Edits to a minibinder against Halobacteroidaceae ribonuclease H

The starting design is an 86-residue helical minibinder that rests its first and fourth helices against ribonuclease H from Halobacteroidaceae.

Starting design: MSIEEILDKLGEAMMQTYFWMEDEGELTKEVIEKFEKGFEELMEVKATMDKEGIRKLIEESEEFAKKHKDYAPELLDVLEELKKAL

Target: MELNIYTDGASRGNPGPGGIGVLIKDGSNNIKEELADYIGEATNNEAEYQAIIAGLKKARELNSESISLFSDSQLVIKQLTGEYRVRSEKLKPYYLEIKELLQDLPDCDFQHIPREENHKADELANLGIDQFQQSRVDSIGDVEQLVAELDEETAEFETSADIESVIDSICDKLNQDEGDSEECLKSGIIYGLLLADKINK

On binder helix 1, Q16, F19 and W20 gather around target L75, while D23 and E24 hydrogen-bond to the polar region around target N45. On helix 4, E74 and D77 meet a target loop at R87. All structures and binding outcomes here are computational estimates, and none has been measured. Each mutant is made from and compared with the best design so far, called the parent sequence.

1. Q: What does F19->R + W20->R do in helix 1?
A: The modelled interface deteriorates sharply. Binder F19 lies against target Q74, L75, K78 and Y84, while W20 touches target L75, S88 and L91 and hydrogen-bonds to N45. The mutant cannot be placed reliably. Arginines probably cover the leucines poorly, and R19 may repel target K78.

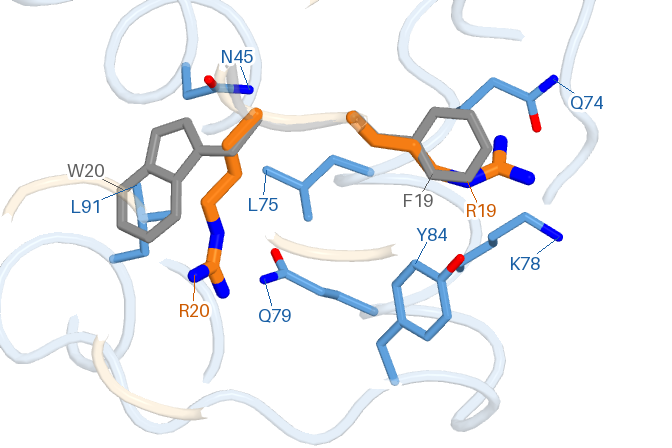
F19->R + W20->R overlaid on the parent's pose, with old side chains gray, new ones orange and target residues, including L75, K78 and Y84, blue. Dashes in these pictures mark polar contacts in a single prediction; only those that persist from model to model count as bonds in the text.

2. Q: How does E24->S + E36->Y fare?
A: It brings a large predicted loss and an uncertain placement. Binder E24 hydrogen-bonds to the backbone of target N44 and N45, which serine may be too short to reach. Binder E36, on helix 2, has no consistent target contact, though its edit could also contribute.

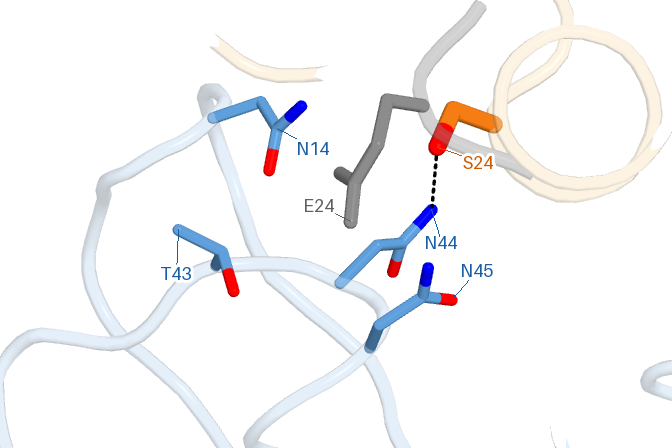
E24->S beside target N14, T43, N44 and N45.

3. Q: What follows from W20->Y + E24->M?
A: Computed binding goes down steeply, leaving no dependable pose. Tyrosine keeps a ring at binder position 20, but methionine cannot reproduce the hydrogen bonds from E24's carboxylate to the target backbone. That is a plausible cause, although this mutant does not separate the edits.

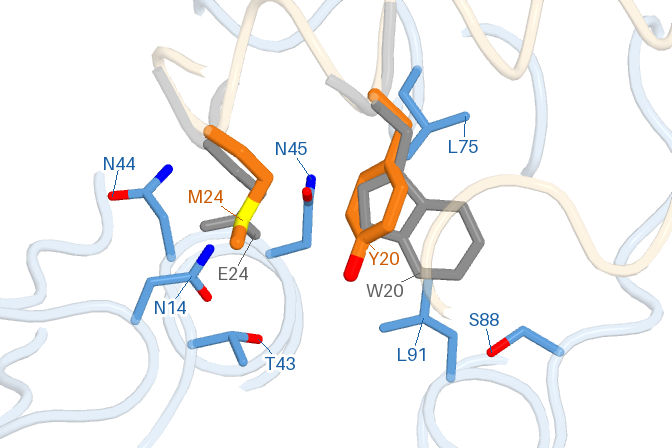
W20->Y + E24->M overlaid on the parent's pose near target N44, N45, L75 and S88.

4. Q: What happens with D77->Y in helix 4?
A: The modelled interface improves, and this mutant becomes the parent sequence. Binder position 77 gives up its salt bridge to target R87 but still lies against it, and binder E74 now forms a salt bridge there. An aromatic ring may suit arginine's flat, charged end. Binder K9 also no longer sits near the like charge of target R85, while Q16 and E74 lose hydrogen bonds to the target backbone.

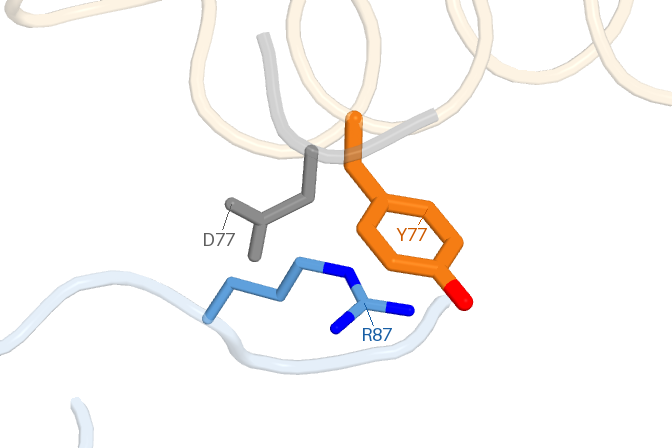
D77->Y beside target R87.

5. Q: How does E12->I + F19->D + E74->D compare with the parent sequence?
A: It gives a predicted gain, and all three edits carry forward. Binder I12 rests against target Y84, which E12 only grazed. Binder D19 keeps F19's neighbours while adding a salt bridge to target K78 and a hydrogen bond to Y84, and binder D74 retains the bridge to target R87. Hydrogen bonding also grows between binder M15's backbone and target Y84, binder Q16 and target R85's backbone, and binder D23 and target N45. Better matching around Y84 and K78 may explain the gain, but no edit is isolated.

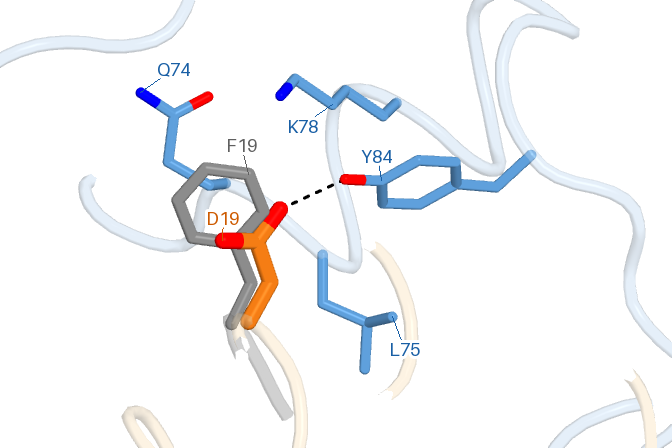
F19->D among target Q74, L75, K78 and Y84.

6. Q: What is the effect of D19->N + W20->H + Y71->F?
A: The predicted loss is large, and the mutant's contacts are uncertain. Asparagine lacks the charge that pairs with target K78, histidine offers less surface to target L75 and L91, and phenylalanine lacks the hydroxyl for binder Y71's hydrogen bond to target N14. Any of these could matter.

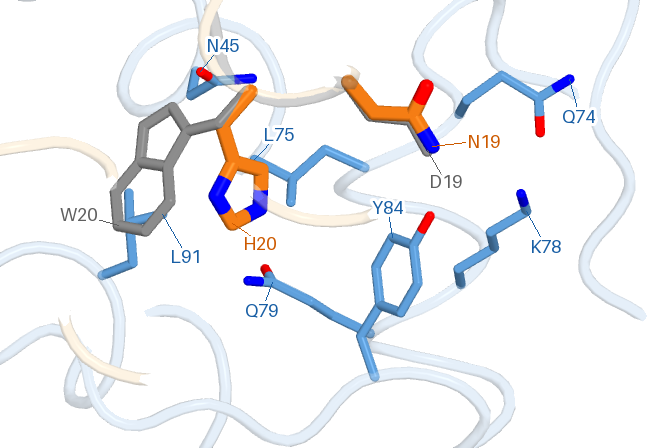
D19->N + W20->H overlaid on the parent's pose near target N45, L75, K78 and Y84.

7. Q: What does Q16->F do on its own?
A: Computed binding goes far down, with no reliable placement. Binder Q16 fits against target L75 and Y84 and hydrogen-bonds to the backbone of R85. Phenylalanine cannot make that bond, and its rigid ring may crowd the site.

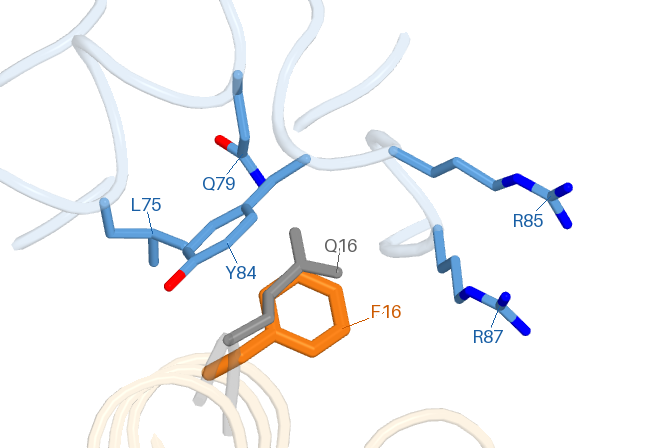
Q16->F among target L75, Q79, Y84 and R85.

8. Q: How does I12->D + D19->L + D23->E turn out?
A: The modelled interface deteriorates greatly. Binder D12 only brushes target Y84, and binder L19 touches target K78 and Y84 without the former salt bridge or hydrogen bond. The longer binder E23 keeps a bond to target S73 and reaches the backbone of Q74 and L75, but leaves N45. Binder M15 and Y71 lose their hydrogen bonds too. The new bonds, including one from binder E24 to target N45, apparently do not compensate.

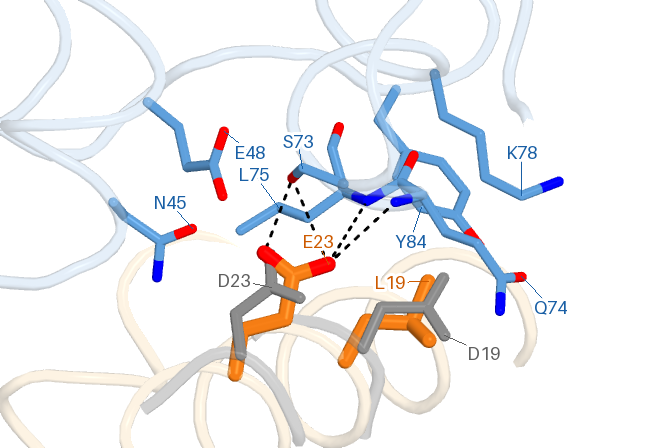
D19->L + D23->E near target N45, S73, Q74, K78 and Y84.

9. Q: What comes of D74->V + Y77->L in helix 4?
A: A large predicted loss results, and the binder has no clear position. Both parent residues meet target R87. The edits remove the negative charge and the ring together, suggesting that aliphatic side chains are poor partners for this arginine.

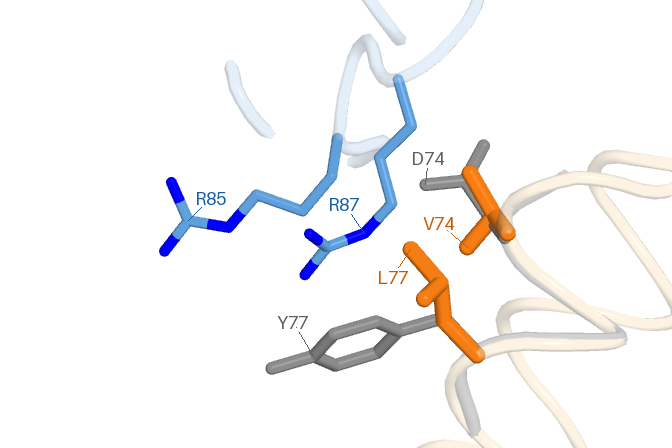
D74->V + Y77->L overlaid on the parent's pose beside target R85 and R87.

10. Q: Where does Q16->M + W20->F + E24->D lead?
A: Computed binding goes down heavily, and no trustworthy pose emerges. Methionine and phenylalanine lack the groups that hydrogen-bond to target R85 and N45, respectively. Aspartate keeps binder E24's charge but may fall short of target T43, N44 and N45. Their separate effects are unknown.

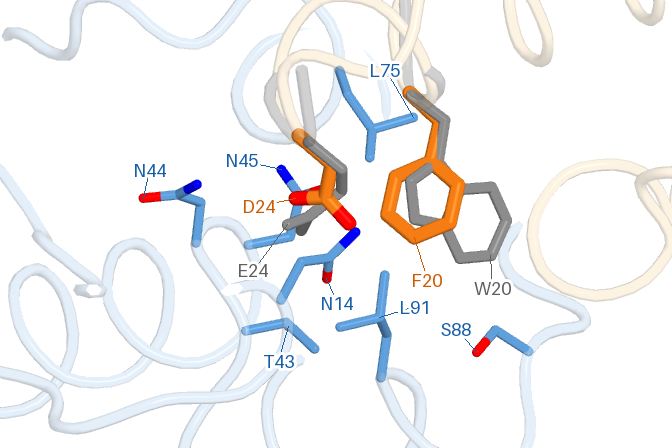
W20->F + E24->D overlaid on the parent's pose near target T43, N45, L75 and L91.

11. Q: What does D19->N + E24->A + Y77->R produce?
A: The modelled interface deteriorates severely, and its geometry is uncertain. The edits remove the carboxylates that engage target K78 and the target's T43 to N45 stretch, and put a positive charge where the binder meets target R87. Lost attraction and added repulsion may both contribute.

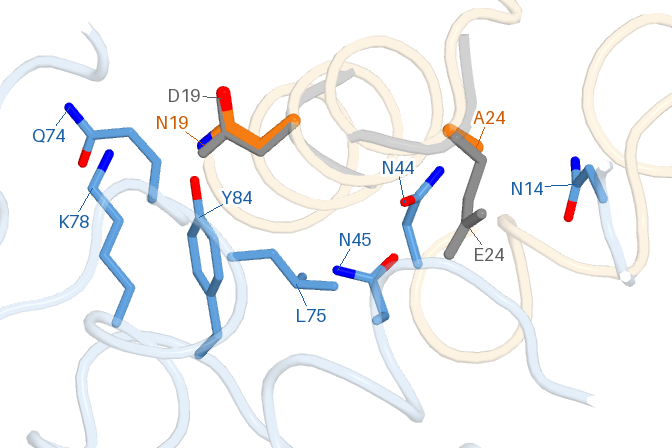
D19->N + E24->A overlaid on the parent's pose near target N44, N45, K78 and Y84.

12. Q: How does I12->L + Q16->Y + E24->L perform?
A: It shows a large predicted loss, without a credible placement. Binder position 12 stays hydrophobic, but tyrosine may be too bulky beside target L75 and Y84, and leucine at binder position 24 cannot accept hydrogen bonds through its side chain. The latter two edits seem the likelier causes.

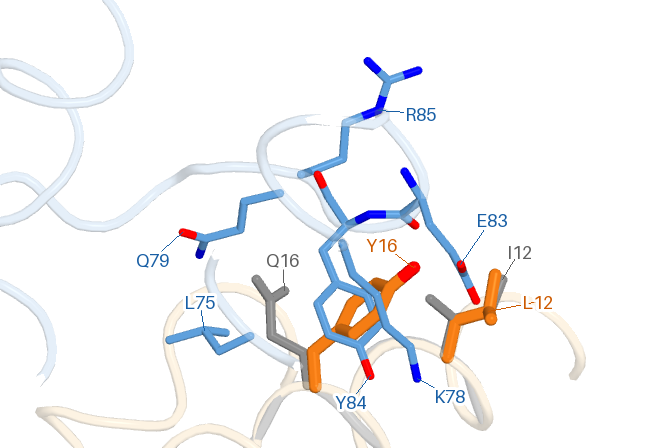
I12->L + Q16->Y overlaid on the parent's pose near target L75, Q79, Y84 and R85.

13. Q: What happens when E24->Y is the only edit?
A: Computed binding goes down sharply. The new contacts cannot be read reliably, but this mutant shows that binder position 24 matters by itself. Glutamate hydrogen-bonds to target T43 and the backbone of N44 and N45, an arrangement that a bulky, neutral tyrosine probably cannot match.

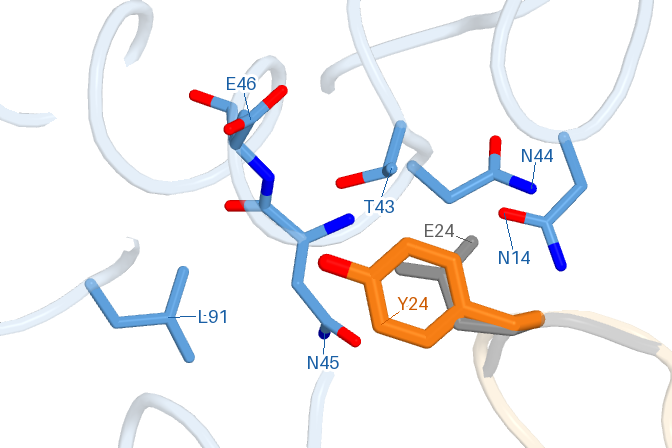
E24->Y overlaid on the parent's pose beside target N14, T43, N44 and N45.

14. Q: What is the result of W20->Y + D74->E?
A: Computed binding goes up, and both edits enter the parent sequence. Binder Y20 still touches target N45, L75 and L91, but hydrogen-bonds to S88 instead of N45. The restored binder E74 keeps the salt bridge to target R87 and also reaches R85. Binder E24 gains a hydrogen bond to target N45 as binder D23 loses one. Neither edit can take sole credit, but Y20's acceptability here points toward E24->M as the trouble in mutant 3, albeit in a different parent sequence.

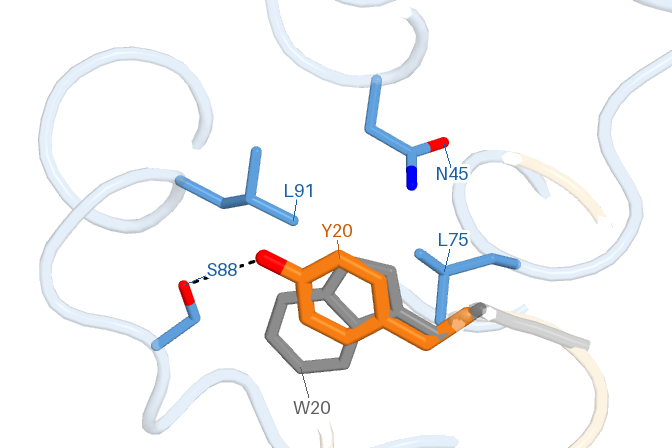
W20->Y among target N45, L75, S88 and L91.

15. Q: How does the design respond to Q16->E + E24->A?
A: The predicted loss is large, with the pose left in doubt. Binder Q16 hydrogen-bonds to target Q79 and the backbone of R85; glutamate has a similar shape but lacks the amide donor. Alanine removes binder E24's side-chain bonds around target N45. Either edit could be responsible.

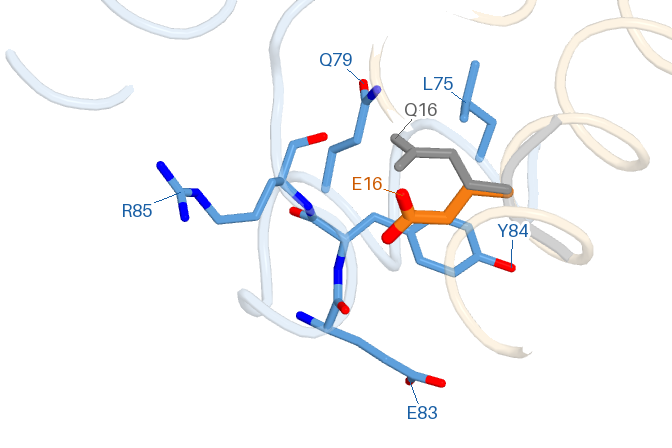
Q16->E overlaid on the parent's pose near target Q79, E83, Y84 and R85.

16. Q: What does Q16->Y + Y20->D + Y77->W do?
A: The modelled interface deteriorates markedly, and the mutant finds no dependable placement. Binder position 16 loses its amide, and aspartate puts a charge where a ring covered target L75 and L91. Both seem unfavorable, and they obscure whether tryptophan suits target R87.

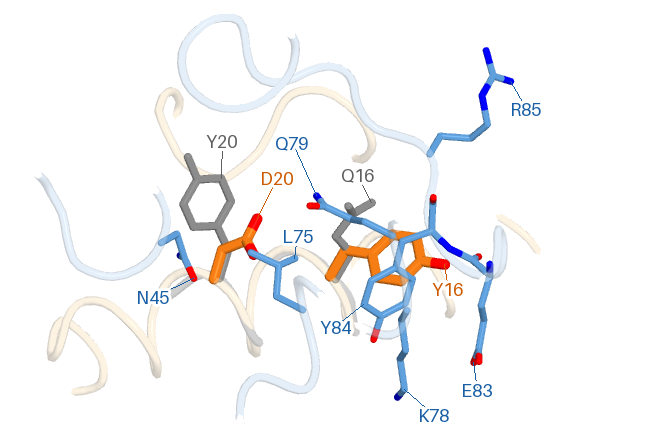
Q16->Y + Y20->D overlaid on the parent's pose near target N45, L75, Q79 and Y84.

The best design overall is mutant 14, which differs from the start by E12->I + F19->D + W20->Y + D77->Y. Its predicted binding is far better than the starting design's, and its interface is modelled with confidence.

Final design: MSIEEILDKLGIAMMQTYDYMEDEGELTKEVIEKFEKGFEELMEVKATMDKEGIRKLIEESEEFAKKHKDYAPELLYVLEELKKAL

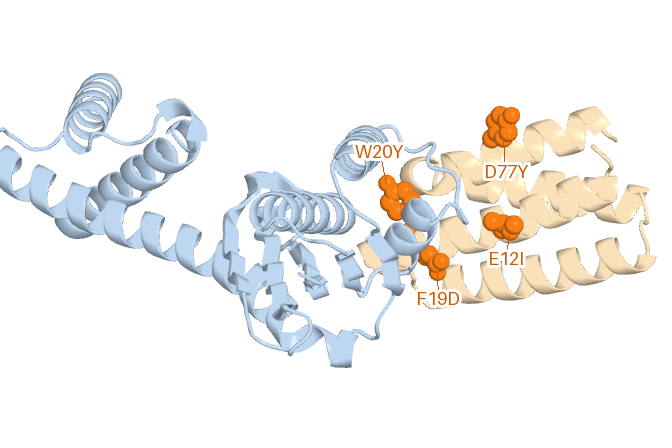
The final complex, with the target pale blue, the binder pale orange and side chains that differ from the start as orange spheres.

The predictions favor a binder whose first helix carries most of the interface through well-placed polar groups. They favor glutamine at position 16 for target Q79 and the R85 backbone, and glutamate at 24 for target T43, N44 and N45. Every mutant that alters either shows a large predicted loss, although only Q16->F and E24->Y isolate those positions. Combined edits support a hydrophobic isoleucine at 12 against target Y84, aspartate at 19 for target K78 and Y84, and a hydrogen-bonding aromatic, tyrosine or tryptophan, at 20 over target L75 and L91. Aspartate at 23 bonds to target S73, but is never tested alone.

On helix 4, the predictions favor an acid at 74 and tyrosine at 77 around target R87. They argue against bulky rings at 16 and 24 and, less directly, against shortening the side chain at 24, removing the negative charge at 19, placing a charge at 20, or facing target R87 with only aliphatic side chains.